The binder covered a largely nonpolar surface of a bacterial NIPSNAP protein, where short stretches of strand met several proline-containing loops and the end of a helix.

Target sequence: MPFLVRAFPVLPGKENQLRQMATELAGPRTESVGGFYRNLGVSHESWFLQKTPQGDFIIVITQIDNAEKRAEEYAVRDDGFTEWFKARVRSLSGIDPDTQPLGPPTEQIFEWKPR

The binder was a nanobody with this starting sequence: QVQLQESGGGLVMTGGSLRLSCAVSGRTFDSLTVAWFRQAPGKEREFVSGMLVGWGSTYSADSVKDRFTISRDKTKNTVYLQMNSLKPEDTAVYYCAASENYGAFFELKPSEFDYWGQGTQVTVSS

Backbone model:
């Protein structure tokens, strides 16, 4: 199952709200986000906040098959949890998940493994 | 190497709408930060709305965020500002600006932008 790697801007002043979202997903929303990921075929997702002098990005690493098809499914979903999740994405990154859920594509250009 | 040309300004009644266009030529459109600024007579140039073009991420000043929408058309290398519910205080010369540095999207100040259009006048009458 391949990895999808994306980076999204974090709008100025939104770090605390991003961390609060992560806390909610790990706590009171853990069952909802679990169902959300299972329905989209996600087997693993991790978030990394990268802070730089010029601006902040969240790096999202997702283990998923057929990410483009799944992103289309995500874009059209409107259940209560998905709408909450999308609203947070809009407010924290300025991305519209209904039209551009994946952001610019990434390409793996190097990989090293031990024997 | 980036050139910007604004259009779409004019005279409109209070409550009306206008759509401004910023045609971008030169360097790769997708790597730019593009923003609209405006300047009323006797005032400093102020930020209106901006976009990190490759991501499609947008951010607008609080005074306009419920009325103005920034968008793009990648096939035409053009950024738009849809202005609805216009008020007399929106009267200004509107400038399109661009930076090749993504960091400009996180500051949104005139000093962060190297390329500027000539401006287009928007006048909102009572």
């Amino acid at each position: 199952m391949p990895f999808l790697v994306r980076a999204f801007p974090v709008l100025p002043g939104k770090e605390n709200q991003l961390r609060q979202m992560a806390t909610e997903l790990a706590g009171p929303r853990t069952e909802s986000v679990g169902g959300f990921y299972r329905n989209l075929g996600v087997s693993h997702e991790s978030w990394f906040l990268q802070k730089t002098p010029q601006g902040d990005f969240i790096i999202v690493i997702t283990q998923i098959d057929n990410a483009e098809k799944r992103a289309e499914e995500y874009a059209v979903r409107d259940d209560g949890f998905t709408e909450w999740f999308k609203a947070r994405v809009r407010s924290l990154s300025g991305i519209d998940p209904d039209t551009q859920p994946l952001g610019p594509p990434t390409e793996q250009i190097f990989e090293w493994k031990p024997r | 190497q980036v050139q910007l040309q604004e259009s779409g300004g004019g005279l409109v009644m209070t409550g009306g709408s206008l759509r401004l266009s910023c045609a971008v030529s030169g360097r790769t459109f997708d790597s730019l930060t593009v923003a609209w600024f405006r300047q009323a007579p006797g005032k400093e140039r102020e930020f209106v709305s901006g976009m990190l073009v490759g991501w499609g991420s947008t951010y607008s000043a609080d005074s306009v965020k419920d009325r103005f929408t920034i968008s793009r058309d990648k096939t035409k290398n053009t950024v738009y500002l849809q202005m609805n519910s216009l008020k007399p205080e929106d009267t200004a010369v509107y400038y399109c600006a661009a930076s090749e540095n993504y960091g400009a999207f996180f500051e949104l100040k005139p000093s962060e932008f190297d390329y500027w259009g000539q401006g287009t006048q928007v006048t909102v009458s009572s």

Residues are numbered sequentially along each chain, without an antibody numbering scheme. At the start, the nanobody's CDR2 loop lay against target residues A7 to P9, L11, F57, S93, G94, Q100 and P104, while CDR3 met P9, L11, Q54, G55 and F57. Each variant was built on, and compared with, the best design so far, called the incumbent. All structures were modelled and all effects came from comparing those models, with nothing measured.

## Variant 1: F106E

The change under evaluation was F106E, and the result was predicted to be a far looser binder than the incumbent. In CDR3, F106 had rested against target P9, Q54, G55 and F57. With glutamate there, the complex could not be modelled with confidence. A charged group is costly to strip of water, and probably made a poor substitute for a ring on this mostly nonpolar patch.

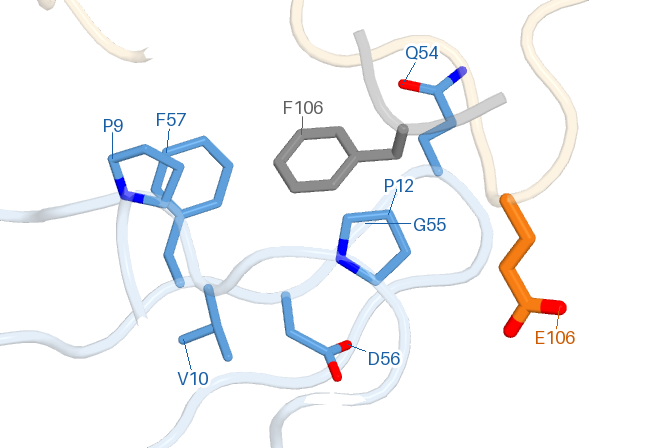
F106E overlaid on the incumbent's pose near target P9, Q54, G55 and F57, with the old side chain gray, the new one orange and target residues blue. Each close-up shows one of several predicted models, with close polar atoms joined by dashes; the text counts only contacts that most of the models share.

## Variant 2: Y102L and F105N

Together, Y102L and F105N sent predicted affinity down. Both lay in CDR3, where Y102 had leaned on target F57 and F105 on target P9 and L11. No reliable pose emerged. Losing two aromatic rings plausibly removed useful packing, but the cost could not be divided between them.

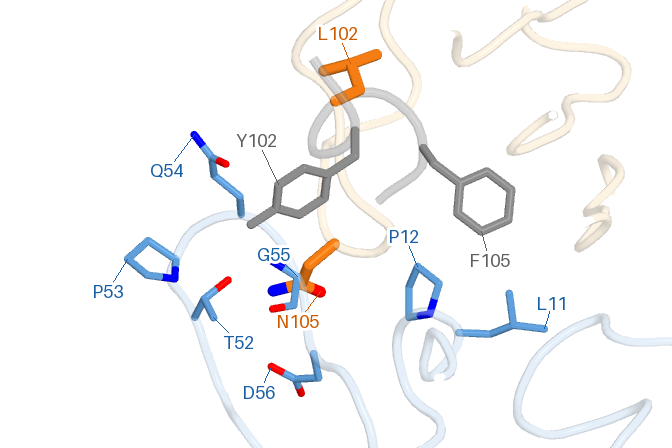
Y102L and F105N overlaid on the incumbent's pose near target L11, P12 and Q54.

## Variant 3: L52D

Relative to the incumbent, L52D was expected to bind much worse. L52, in CDR2, had packed against target P9, and the variant's placement was too uncertain to show new contacts. A proline ring offers mainly hydrocarbon, which suits leucine but would give an aspartate no partner for its charge.

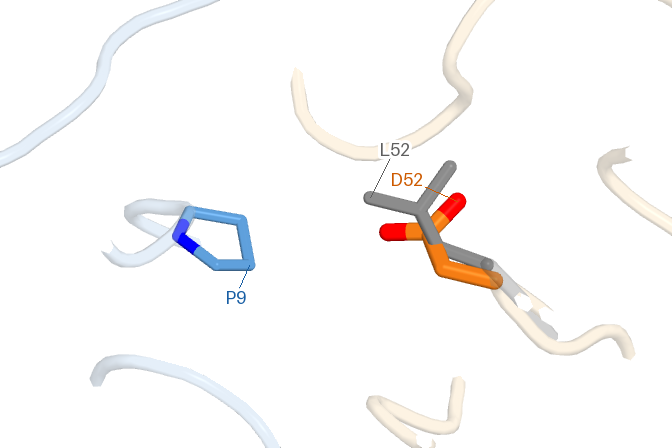
L52D overlaid on the incumbent's pose beside target P9.

## Variant 4: W55M and S57L

The variant carrying W55M and S57L showed a large predicted loss of affinity. W55, in CDR2, had spread across target F8, P9, F57 and P104, with hydrogen bonds to the backbone of A7 and, through its own backbone, to Q100. Nearby, binder S57 had hydrogen-bonded to the backbone of target S93 and lain against G94. No dependable pose remained. Both replacements gave up side-chain hydrogen bonding, and either could have been responsible.

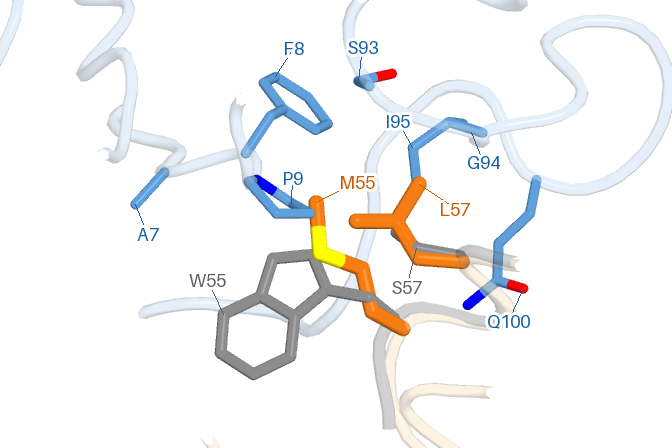
W55M and S57L overlaid on the incumbent's pose near target A7, F8, P9, S93 and G94.

## Variant 5: W55V

For W55V, the predicted consequence for complex formation was a large loss. The model again could not place the binder securely, and this time the tryptophan alone had changed. Valine is hydrophobic too, but it probably could not span the surface from target F8 to P104, and it has no ring NH to offer the backbone of A7.

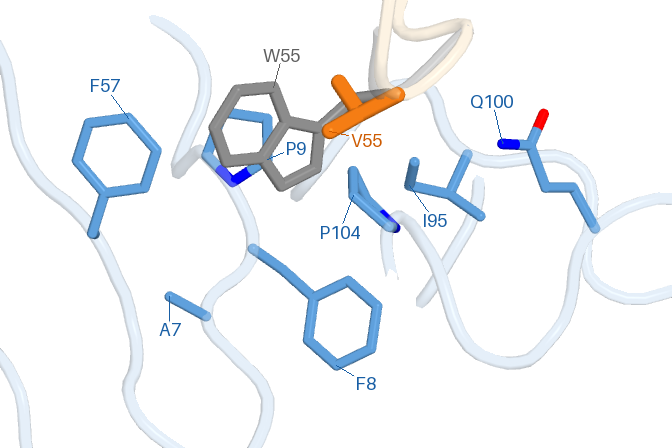
W55V overlaid on the incumbent's pose among target A7, F8, P9, F57 and P104.

## Variant 6: S57T and Y59E

With S57T and Y59E, the computed verdict was much worsened binding. In CDR2, S57 had bonded to the backbone of target S93, and Y59 had packed against target L11. The variant's pose was unreliable. Threonine kept a hydroxyl but added bulk, while glutamate put a charge where a ring had met a leucine. Either might have done the damage.

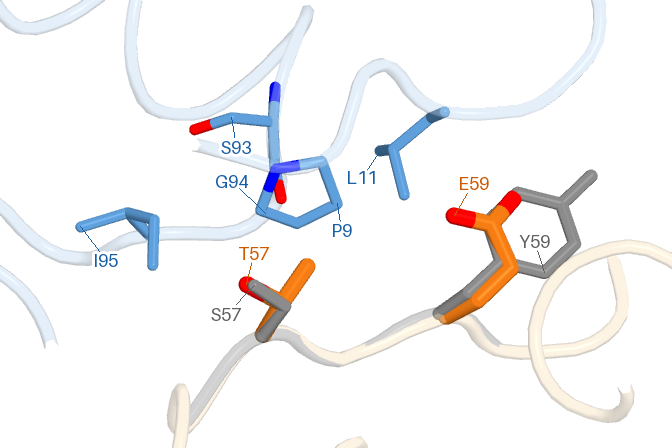
S57T and Y59E overlaid on the incumbent's pose near target L11, S93 and G94.

## Variant 7: G54P

The change evaluated next was G54P, which gave a tighter predicted binder than the incumbent. The backbone of this CDR2 glycine had hydrogen-bonded to target Q100, whereas proline only grazed Q100 and P104, so the contacts did not explain the gain. Proline restricts the backbone, and may have held the loop in a shape that presented neighbouring W55 well. G54P was carried forward.

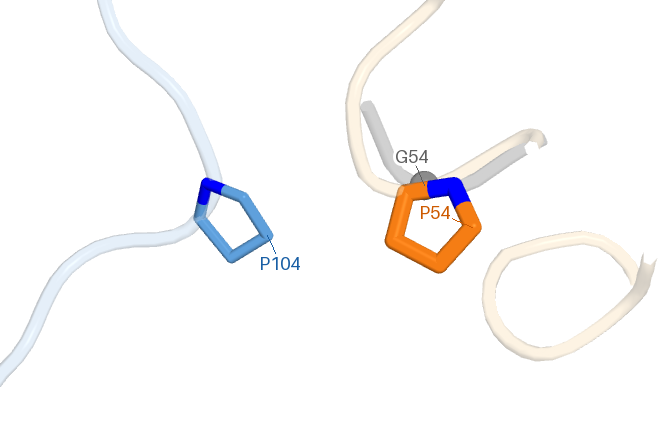
G54P shown with target P104.

## Variant 8: G56D and E107K

Combining G56D and E107K sent predicted affinity sharply up. In CDR2, G56 had only brushed target G94 and Q100, but aspartate packed against Q100 and hydrogen-bonded to it, a natural pairing of carboxylate and amide. In CDR3, E107 had made no lasting contact, while lysine lightly touched target P53 and Q54.

Elsewhere, binder Y59 gained packing on target P12, and framework residue R72 lost its hydrogen bond to Q100. Neither change could be given sole credit, and both entered the incumbent.

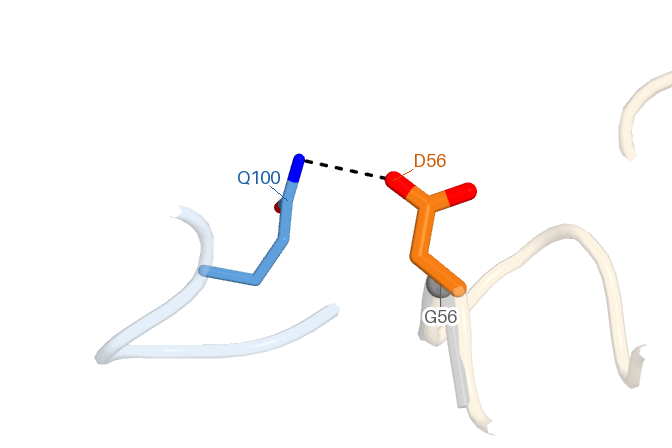
G56D shown with target Q100.

## Variant 9: D56T

Compared with this new incumbent, D56T was expected to bind far worse. Like the aspartate, threonine packed against target Q100 and hydrogen-bonded to it, and binder P54 even gained packing on target P104. The contacts therefore left the loss unexplained. Aspartate's charge or its backbone preferences may have mattered, since a bond to Q100 was not enough.

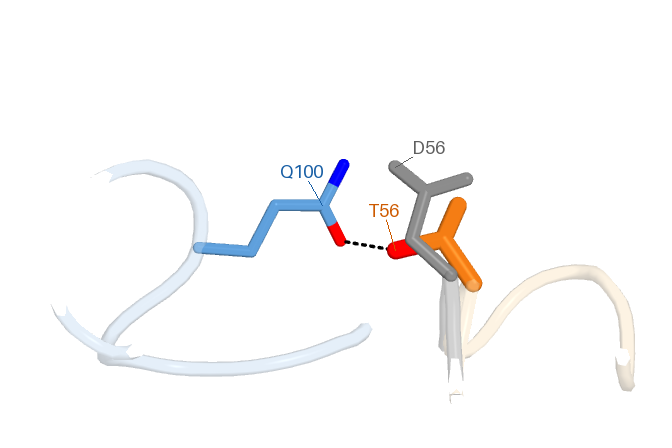
D56T shown with target Q100.

## Variant 10: S31D

Variant S31D came out at roughly predicted parity with the incumbent. Neither serine nor aspartate at this CDR1 position made steady contact with the target, which probably explained why a new charge mattered so little. The change was not kept.

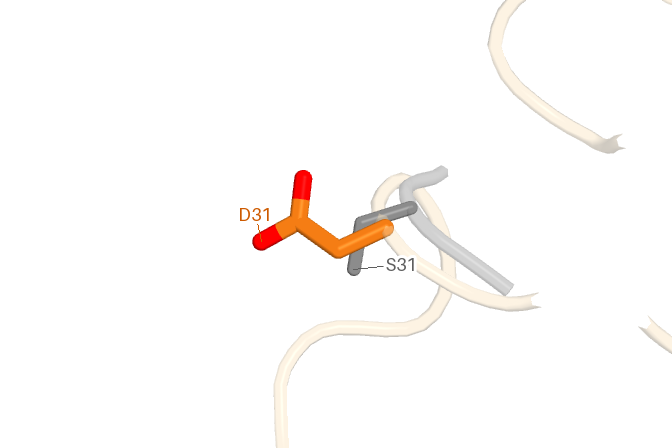
S31D, with no target residue close enough to be drawn.

## Variant 11: W55E

For W55E, the modelled effect on complex formation was a large loss. In the incumbent, W55 packed against target F8, P9, F57, I95 and P104 and still bonded to the backbone of A7. Glutamate yielded no trustworthy pose. As with valine, the broad ring and its hydrogen-bond donor were gone, and a charge among nonpolar residues probably added to the cost.

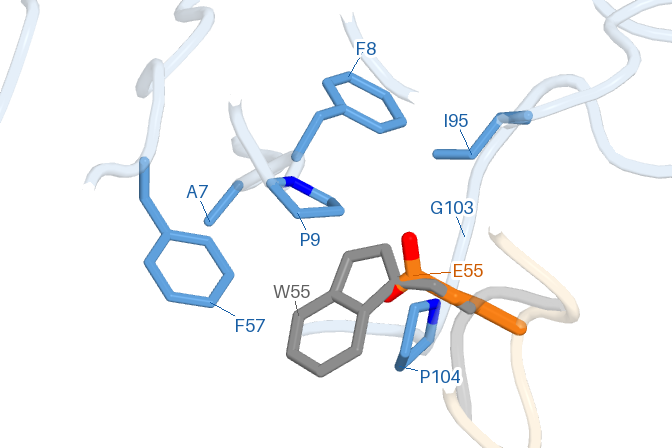
W55E overlaid on the incumbent's pose among target A7, F8, P9, F57, I95 and P104.

## Variant 12: F106Y

The computed verdict on F106Y was greatly worsened binding. Tyrosine kept the contacts with target Q54 and G55, reached P12 and hydrogen-bonded to the backbone of target D56, but it lost phenylalanine's packing on P9 and F57. Accommodating the hydroxyl apparently shifted the ring away from those nonpolar partners, and the new bond did not compensate.

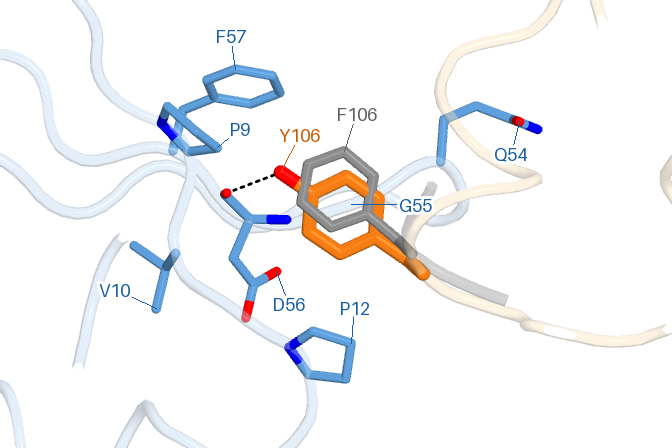
F106Y shown with target P9, P12, Q54, G55, D56 and F57.

## Variant 13: F105L

When F105L was evaluated, the result was a much looser predicted binder than the incumbent. F105 had packed against target L11, whereas leucine merely skimmed P12. Binder F106 picked up a contact with P12, to no net benefit. The smaller side chain seemed unable to reach L11, in keeping with the earlier loss when F105N was paired with Y102L.

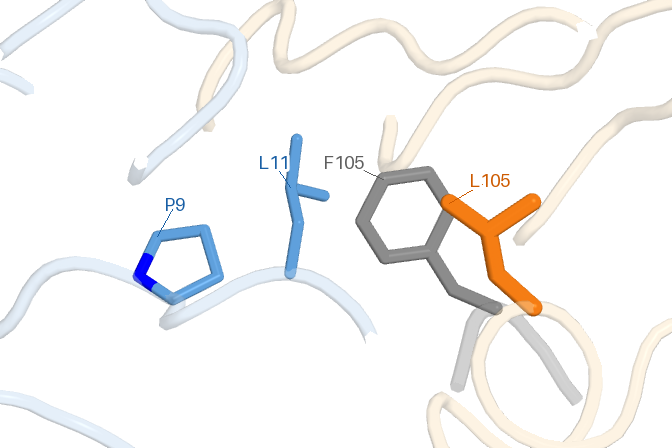
F105L shown with target P9 and L11.

## Variant 14: N101D and F106L

The pair N101D and F106L drove predicted affinity far down. In CDR3, N101 had faintly touched target Q54, and aspartate made no steady contact. Leucine at 106 met the same target residues as phenylalanine had (P9, Q54, G55 and F57), and binder F105 gained packing on P9. Little in these contacts accounted for the drop. Leucine may have fitted less closely than a flat ring, or the new charge may have been unfavorable.

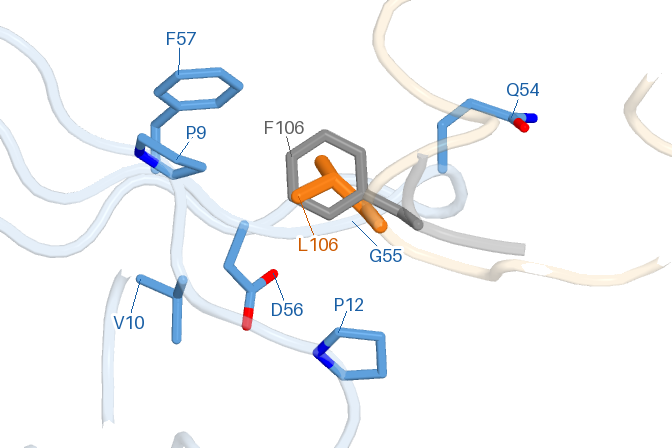
F106L shown with target P9, Q54, G55 and F57.

## Variant 15: L108G

Relative to the incumbent, L108G was expected to bind better. This CDR3 leucine had only just reached target P12, and glycine made no steady contact, so no new interaction at this position explained the gain. Removing the side chain may have let the loop carrying F105 and F106 settle more comfortably. L108G was carried forward.

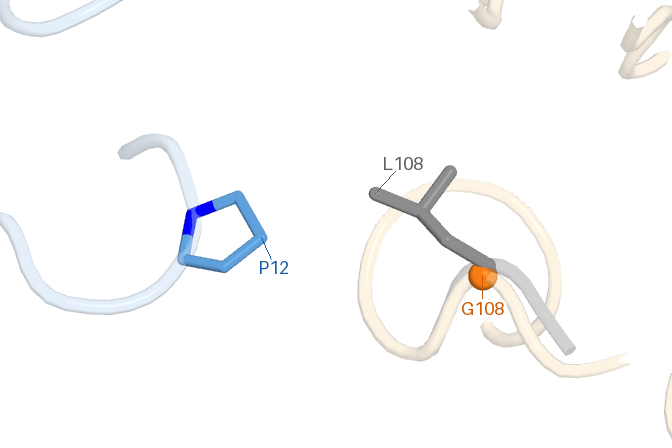
L108G shown with target P12.

## Variant 16: T28A

Variant T28A left predicted affinity about level. Neither threonine nor alanine engaged the target from this CDR1 position, so trimming the side chain presumably cost the interface nothing. The incumbent stayed as it was.

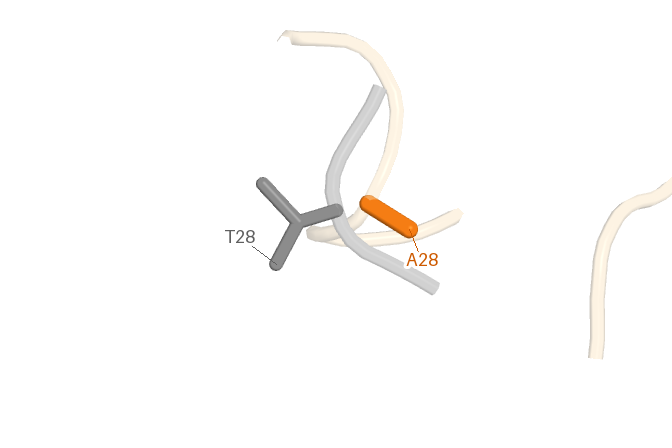
T28A, with no target residue close enough to be drawn.

## Variant 17: P54E

For P54E, the predicted consequence was a large loss of binding. Proline had only grazed target P104 and glutamate made no steady contact, but the surroundings shifted. Binder L52 lost its packing on target P9, and W55 lost both its bond to the backbone of A7 and its packing on I95.

In exchange, W55 regained a backbone bond to target Q100, binder S57 packed on I95, and binder Y102 on Q54. These evidently did not make up the difference. Since proline had outperformed both glycine and glutamate while hardly touching the target, its likely role was to shape CDR2.

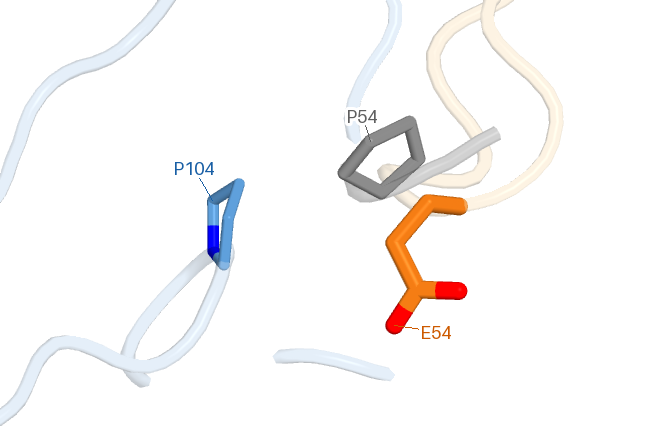
P54E shown with target P104.

## The overall best design

The best design was variant 15, carrying G54P, G56D, E107K and L108G. It was predicted to bind far better than the starting nanobody, with a confidently modelled interface.

Final sequence: QVQLQESGGGLVMTGGSLRLSCAVSGRTFDSLTVAWFRQAPGKEREFVSGMLVPWDSTYSADSVKDRFTISRDKTKNTVYLQMNSLKPEDTAVYYCAASENYGAFFKGKPSEFDYWGQGTQVTVSS

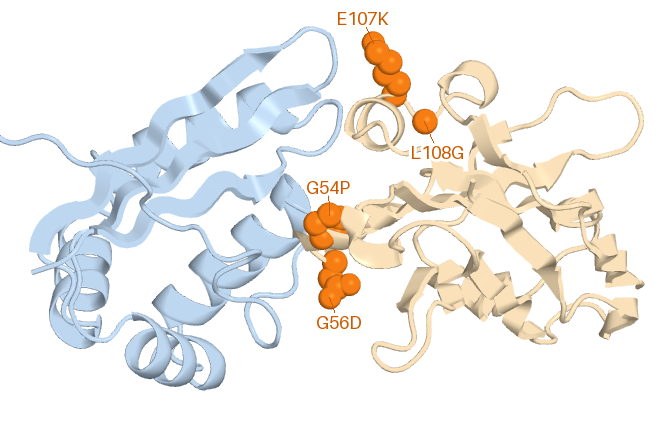
The whole final complex, with the target pale blue, the binder pale orange and the side chains that differ from the start as orange spheres.

## What this target wants from a binder

The predictions favored large nonpolar side chains around target P9. Binder W55 covered F8, P9, F57, I95 and P104 while bonding to the backbone of A7, and L52 also packed on P9. Phenylalanine was preferred at binder 106, against target P9, Q54, G55 and F57, and at 105, against L11. Binder Y59 added packing on target L11 and P12.

Around this core, the models favored aspartate at binder 56, facing target Q100, and retained hydrogen bonds from binder S57 and T58 to the backbone of target S93 and G94. Binder K107, which arrived together with that aspartate, lay against target Q54. Proline at binder 54 and glycine at 108 were favored, probably for loop shape, while the two CDR1 changes made little difference.

The predictions argued against acidic residues at binder 52, 54, 55 and 106, and against smaller replacements for the core aromatic rings. Even modest swaps, namely tyrosine at 106, leucine at 105 and threonine at 56, were strongly disfavored, and an added hydrogen bond was not worth trading for packing on target P9 and F57.